User: How can a small protein grip a surface where nonpolar side chains, exposed backbone and both kinds of charge lie close together? The target is a DUF1840 domain-containing protein from Glaciimonas.

Target sequence: MLITFKCKASPDVTMYEHHVQRIFELLHKEAKIGVITAAETGPAIELLQGEIAKTTAHEKSAEVERDVVAHHGESGDDSGHETTERVAYAARTRPLLDMLIAANKAGNDILWGI

Starting 75-residue minibinder: GRTVIVDITYGGRRFRVRVFIDPDYPWVQPLIPLDPNDPDNVLIVNVRAVGDDVEVYVIPPDDDDDRLRVRVRLD

The predicted pose of the binder on its target:
């Protein structure tokens, strides 16, 4: 099941429910429909950053999914990178973290559930 | 702003997405449908500007052993 988070201060963020289940547990939120109010965004950022730090330490002790980086203006195929590994938790959750930071700065709520 | 071309191979199928990024929208998340009869069956493509570079993450519907290959080019 896909969850689309919406905030006035940010592009929409879509994630699979099973990828955000832990964060919903920590925030005491449900996946079907909910809100993270502007006042809750500070604590939510701290909780998500804590989960990222824990999973980053664990992933460093095991195989880690790689991201793909491309440089602007390079010729040929030297900017290309192929990966067959899963995306790290930090990278997978980064759009939600960015939305939380934008919501906190702007004083906006985050909504999901349609 | 700049155009990013993402070539994806997933489950033996090939996809290409063209994404525009600029300073006002430093990241975008196109969704690639995998099954027209199931709107939840998508590849989630996260593209984010990082200085002069881009970061691309492709997230399939499940974490099983289907091979996922991603090639990124700046246009």
């Amino acid at each position: 099941m896909l969850i689309t988070f919406k905030c006035k201060a940010s592009p929409d963020v879509t994630m699979y429910e099973h990828h955000v289940q832990r964060i919903f547990e920590l925030l005491h939120k449900e996946a079907k429909i909910g809100v993270i109010t502007a006042a809750e965004t500070g604590p939510a950022i701290e909780l998500l950053q804590g989960e990222i730090a824990k999973t980053t330490a664990h992933e460093k002790s095991a195989e880690v999914e790689r991201d793909v980086v491309a440089h602007h203006g390079e010729s040929g195929d030297d900017s290309g990178h192929e990966t067959t590994e899963r995306v790290a938790y930090a990278a997978r959750t980064r759009p939600l973290l960015d939305m939380l930071i934008a919501a906190n700065k702007a004083g906006n709520d985050i909504l999901w559930g349609i | 702003g700049r155009t990013v071309i993402v070539d994806i191979t997933y489950g033996g199928r090939r996809f290409r997405v063209r994404v525009f990024i600029d300073p006002d929208y430093p990241w975008v998340q196109p969704l690639i449908p995998l099954d027209p009869n199931d709107p939840d069956n998508v590849l989630i493509v996260n593209v984010r500007a990082v200085g002069d570079d881009v970061e691309v993450y492709v997230i399939p519907p499940d974490d099983d052993d289907d091979r996922l290959r991603v090639r990124v080019r700046l246009d």

Expert: It has to cover the nonpolar groups while giving the polar ones suitable partners. Initially, binder Val42 and Ile44 lie against a target patch of Leu2, Met15 and Tyr16, while binder Tyr57 and Ile59 reach the target's Val87, Ala91 and Arg92. Every structure here, like every gain, loss or lack of change, is computed rather than measured.

User: What does the binder do with arginine in place of Phe20?

Expert: Predicted affinity is about the same. Neither side chain keeps in touch with the target from this second-strand position, and the starting design remains the current lead.

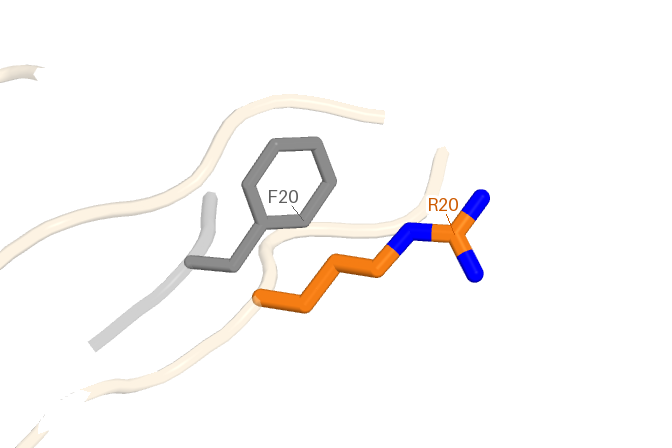
Arginine (orange) in place of Phe20 (gray), with no target residue, otherwise blue, near enough to draw. These views use one predicted model apiece and draw its polar contacts as dashes; the text goes by what most predictions agree on, which may be fewer bonds.

User: And proline in place of Glu55?

Expert: This is expected to leave affinity essentially unchanged. Glu55 sits near the target's similarly charged Asp67, whereas proline makes no lasting contact. Any relief from repulsion may be offset by proline's poor fit in a strand.

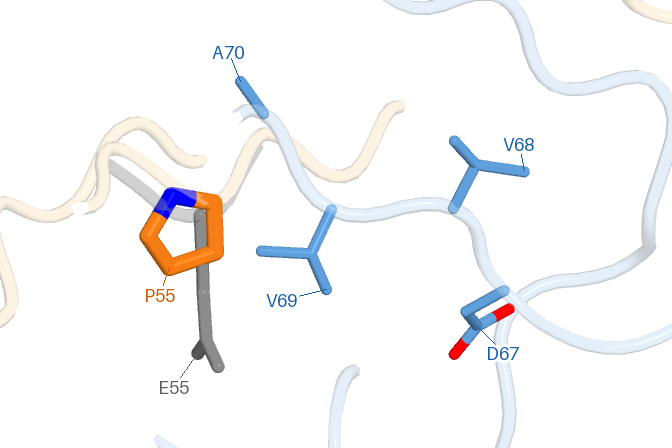
Proline in place of Glu55, beside target Asp67 and Val68.

User: What about leucine in place of Asn41?

Expert: The variant is predicted to bind about as tightly. Both loop residues only graze the target's Tyr16, so leucine probably has little surface to bury.

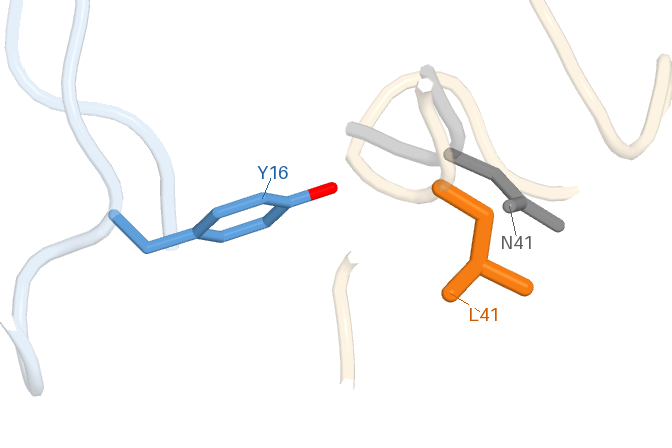
Leucine in place of Asn41, near target Tyr16.

User: Suppose a round combines glutamate in place of Arg48 with valine in place of Tyr57.

Expert: The pair is predicted to destabilize the complex severely. Arg48 lies against target Arg94 and pairs with Asp98, while Tyr57 covers target Asp67, Val87 and Ala91. The variant has no reliable bound arrangement, and this round alone cannot apportion the blame.

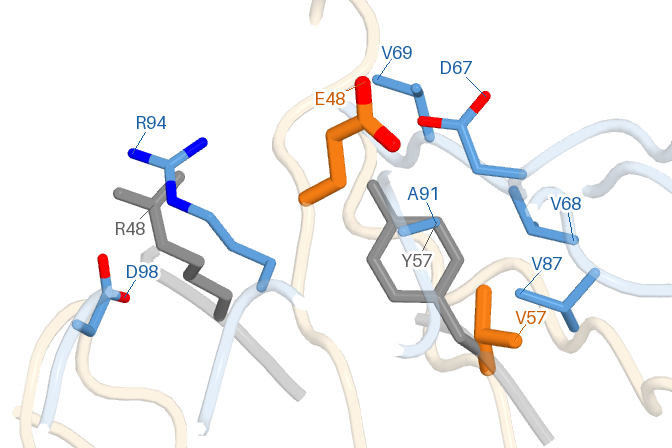
Glutamate in place of Arg48 and valine in place of Tyr57, overlaid on the earlier pose near target Val87, Ala91 and Arg94.

User: How does serine in place of Arg71 fare?

Expert: Predicted affinity hardly moves. Arginine brushes the target loop at Gly80, His81 and Glu82, and serine still brushes the latter two, so little changes at the interface.

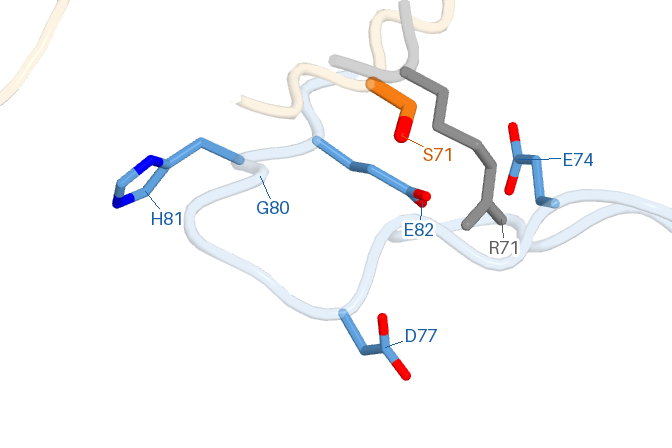
Serine in place of Arg71, with target Gly80, His81 and Glu82.

User: What of leucine in place of Val58, plus tryptophan in place of Asp63?

Expert: That design is predicted to bind more weakly. Val58 skims target Val87, whereas leucine rests on target Val68, and the binder shifts. Tryptophan lies against target His19 but gives up aspartate's hydrogen bond to it. The added bulk may not repay that loss, though either substitution could be responsible.

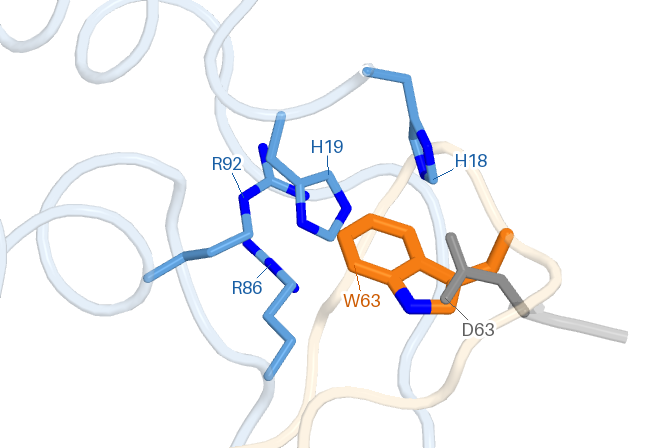
Tryptophan in place of Asp63, near target His18 and His19.

User: And leucine in place of Ile44, with threonine in place of Ile59?

Expert: Together they are expected to reduce affinity. Leucine keeps the contacts with target Met15 and Tyr16 and adds Thr14. The smaller, polar threonine only skims target Arg92, where isoleucine sits snugly, a plausible but unproven cause.

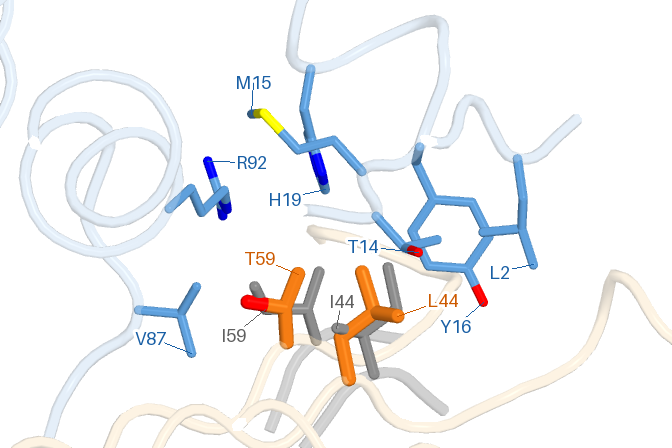
Leucine in place of Ile44 and threonine in place of Ile59, with target Met15, Tyr16 and Arg92.

User: What happens with glutamate in place of Arg48 alone?

Expert: It is predicted to bind more tightly and becomes the current lead. Arginine pairs with target Asp98 but presses a positive charge against target Arg94. Glutamate forms a salt bridge with Arg94 instead, probably turning repulsion into attraction. Binder Asn46 also gains a hydrogen bond to the backbone of target Ala91, though binder Asp40 loses its backbone bond to target Tyr16. This implicates valine in place of Tyr57 in the earlier pair's large loss.

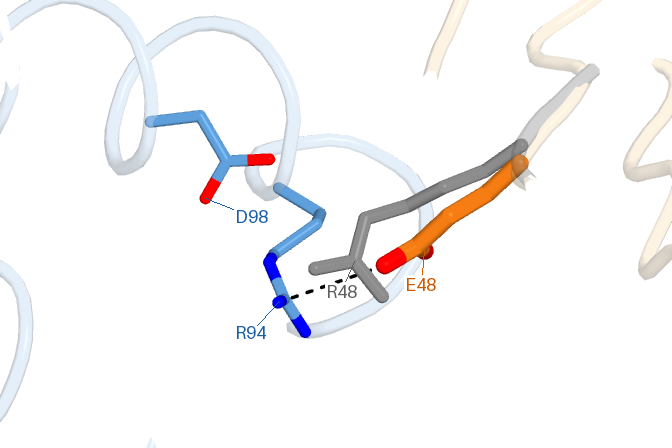
Glutamate in place of Arg48, with target Arg94 and Asp98.

User: With Glu48 carried forward, what about glutamine in place of Val58 and tryptophan in place of Asp64?

Expert: Predicted affinity is far lower, and no dependable pose emerges. Val58 scarcely reaches target Val87 and Asp64 has no steady partner, so their contacts do not explain the drop.

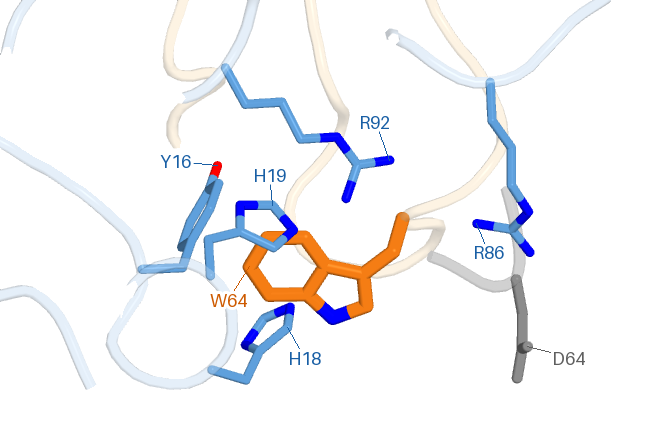
Tryptophan in place of Asp64, overlaid on the earlier pose near target His18, His19 and Arg92.

User: Does proline in place of Asp22 matter?

Expert: It is predicted to destabilize the complex. Neither loop residue holds the target, but binder Asn46 loses target Ala91 and Pro95, and binder Ile44 loses target Thr14. A stiffer loop may disturb the interface indirectly.

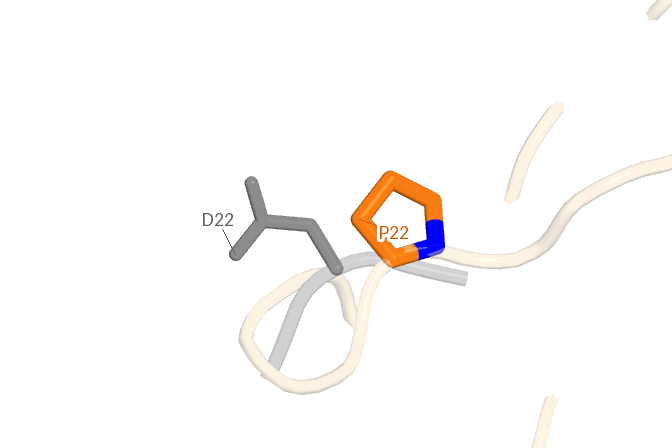
Proline in place of Asp22, with no target residue close enough to show.

User: How about tyrosine in place of Glu48, with leucine in place of Asp53?

Expert: This variant is predicted to bind more weakly. Tyrosine leans on target Arg94 and Pro95 but cannot form the salt bridge, a likely cost. Leucine grazes target Ala70 and His71, whereas Asp53 has no steady contact in the current lead. Its share of the loss is unclear.

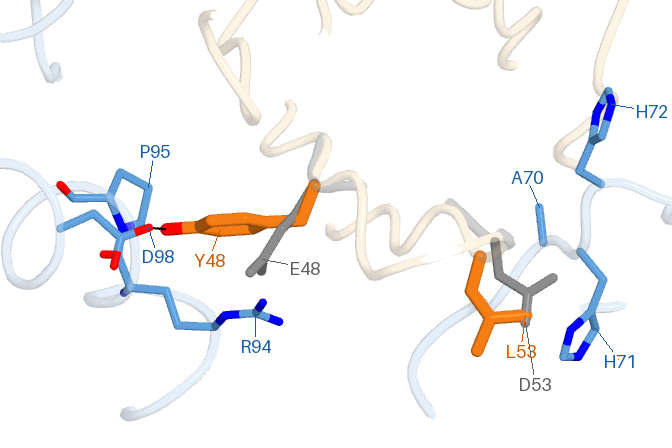
Tyrosine in place of Glu48 and leucine in place of Asp53, with target Ala70, His71, Arg94 and Pro95.

User: And valine in place of Arg71?

Expert: The substitution is expected to reduce affinity sharply, leaving the binder's placement uncertain. Arg71 has no persistent target contact in the current lead, so contacts offer no explanation. Serine is tolerated here in the starting design, which argues against a simple need for positive charge.

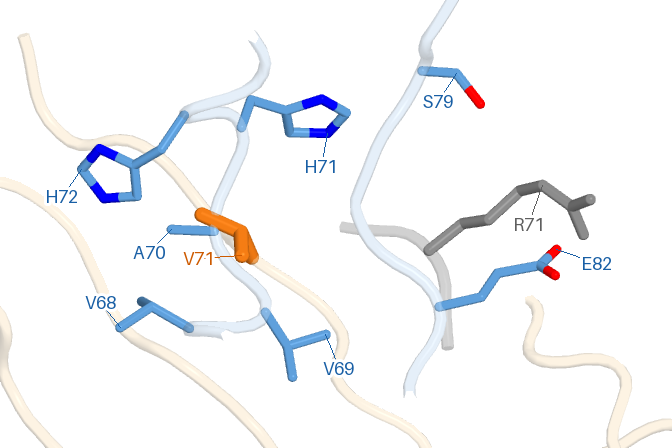
Valine in place of Arg71, overlaid on the earlier pose near target Val68, His71 and Glu82.

User: What comes of tryptophan in place of Glu48, with isoleucine in place of Val56?

Expert: Predicted affinity is lower. Tryptophan lies against target Arg94 and Pro95, while neither residue at binder position 56 engages the target. The pose shifts and binder Glu55 takes over the salt bridge, but binder Asn46 loses its bond to target Ala91. A ring again seems a poor exchange for Glu48, although neither round isolates it.

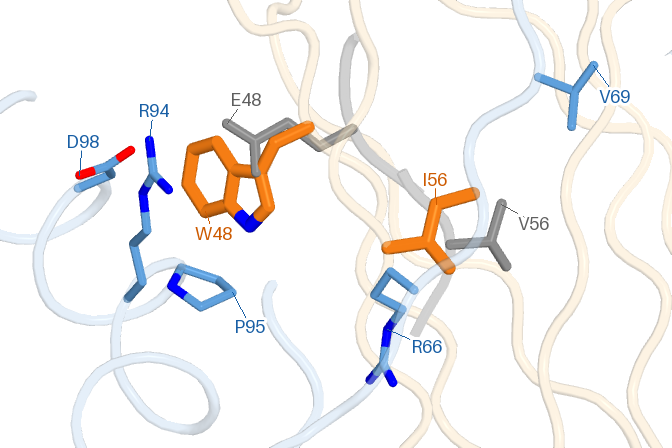
Tryptophan in place of Glu48 and isoleucine in place of Val56, with target Val69, Arg94 and Pro95.

User: What does serine in place of Asp53 do?

Expert: It is predicted to destabilize the complex greatly, with no trustworthy pose. Asp53 lacks a stable target partner in the current lead, leaving this result unexplained.

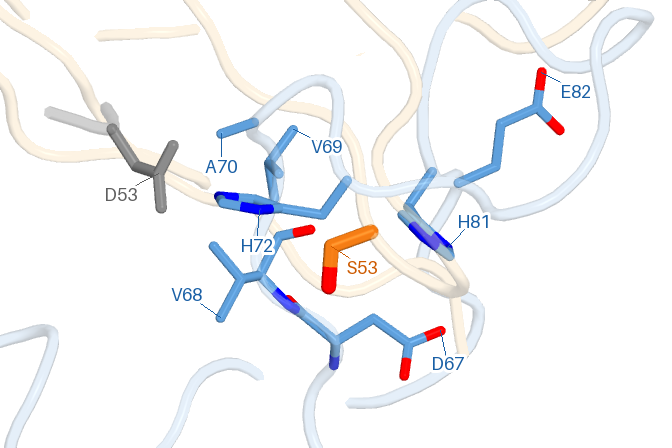
Serine in place of Asp53, overlaid on the earlier pose near target Ala70 and His72.

User: And tyrosine in place of Pro60?

Expert: The design is predicted to bind far more weakly and cannot be placed reliably. Pro60 only brushes target Tyr16 and His19, but its rigid ring may help position binder Ile59 and Pro61.

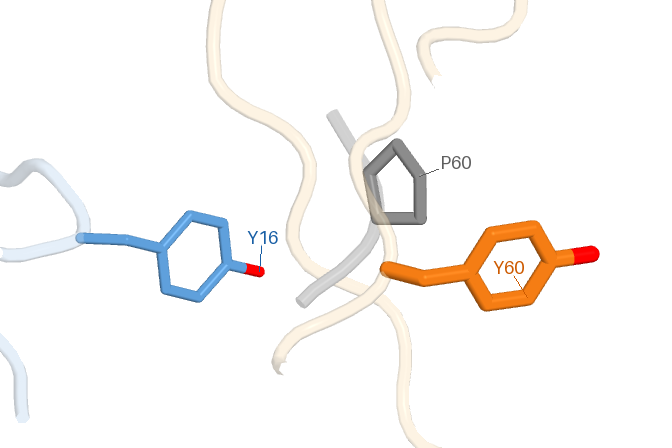
Tyrosine in place of Pro60, overlaid on the earlier pose beside target Tyr16.

User: What about phenylalanine in place of Trp27, with proline in place of Asp62?

Expert: This pair is expected to enhance affinity, and both are kept. Tryptophan touches target Pro11, Val13, Pro95 and Asp98, while phenylalanine retains only Pro95. Asp62 has no steady contact, but proline settles against target Tyr16 and His18. The binder shifts, restoring its Asp40 backbone bond to target Tyr16 and losing its Asn46 contacts with target Ala91 and Pro95. Proline's fit against aromatic rings may help, but neither substitution can be credited alone.

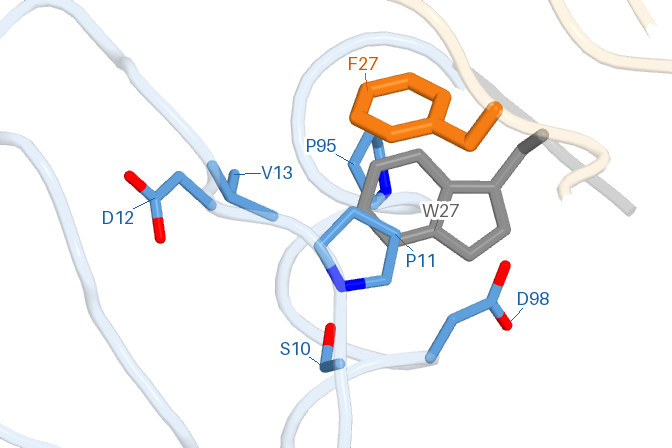
Phenylalanine in place of Trp27, near target Pro11, Val13, Pro95 and Asp98.

User: Which design comes out best?

Expert: The one carrying Phe27, Glu48 and Pro62, which is predicted to bind far more tightly than the start, with a confidently modelled interface.

Its sequence: GRTVIVDITYGGRRFRVRVFIDPDYPFVQPLIPLDPNDPDNVLIVNVEAVGDDVEVYVIPPPDDDDRLRVRVRLD

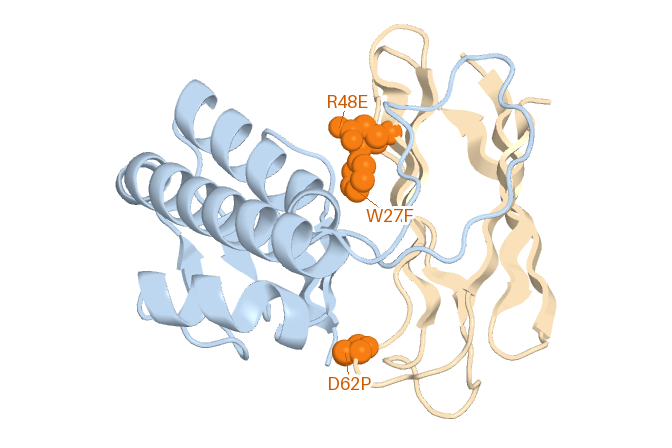
The whole final complex, target pale blue and binder pale orange, with changed side chains as orange spheres.

User: So what does this target want from a binder?

Expert: Most clearly, the predictions favor a negative side chain at binder position 48, facing target Arg94, even with target Asp98 nearby.

They also favor retaining nonpolar cover: binder Val42 and Ile44 on the target's Leu2, Met15 and Tyr16, and the large Tyr57 and branched Ile59 on the target's Val87, Ala91 and Arg92. Binder Pro61 and Pro62 meet the ring of target Tyr16, with Pro62 favored in combination with Phe27 on target Pro95. Hydrogen bonds complete the fit, from binder Gln29 to the backbone of target Thr14, from the backbone of binder Asp40 and Val42 to target Tyr16, and between the backbones of binder Val70 and target Thr83.

In the binder, the predictions discourage valine at 57 or 71, proline at 22, serine at 53 and tyrosine at 60. Evidence against aromatics at 48, threonine at 59 and replacing Val58 comes only from paired substitutions. Even a position with little target contact may not be free to change.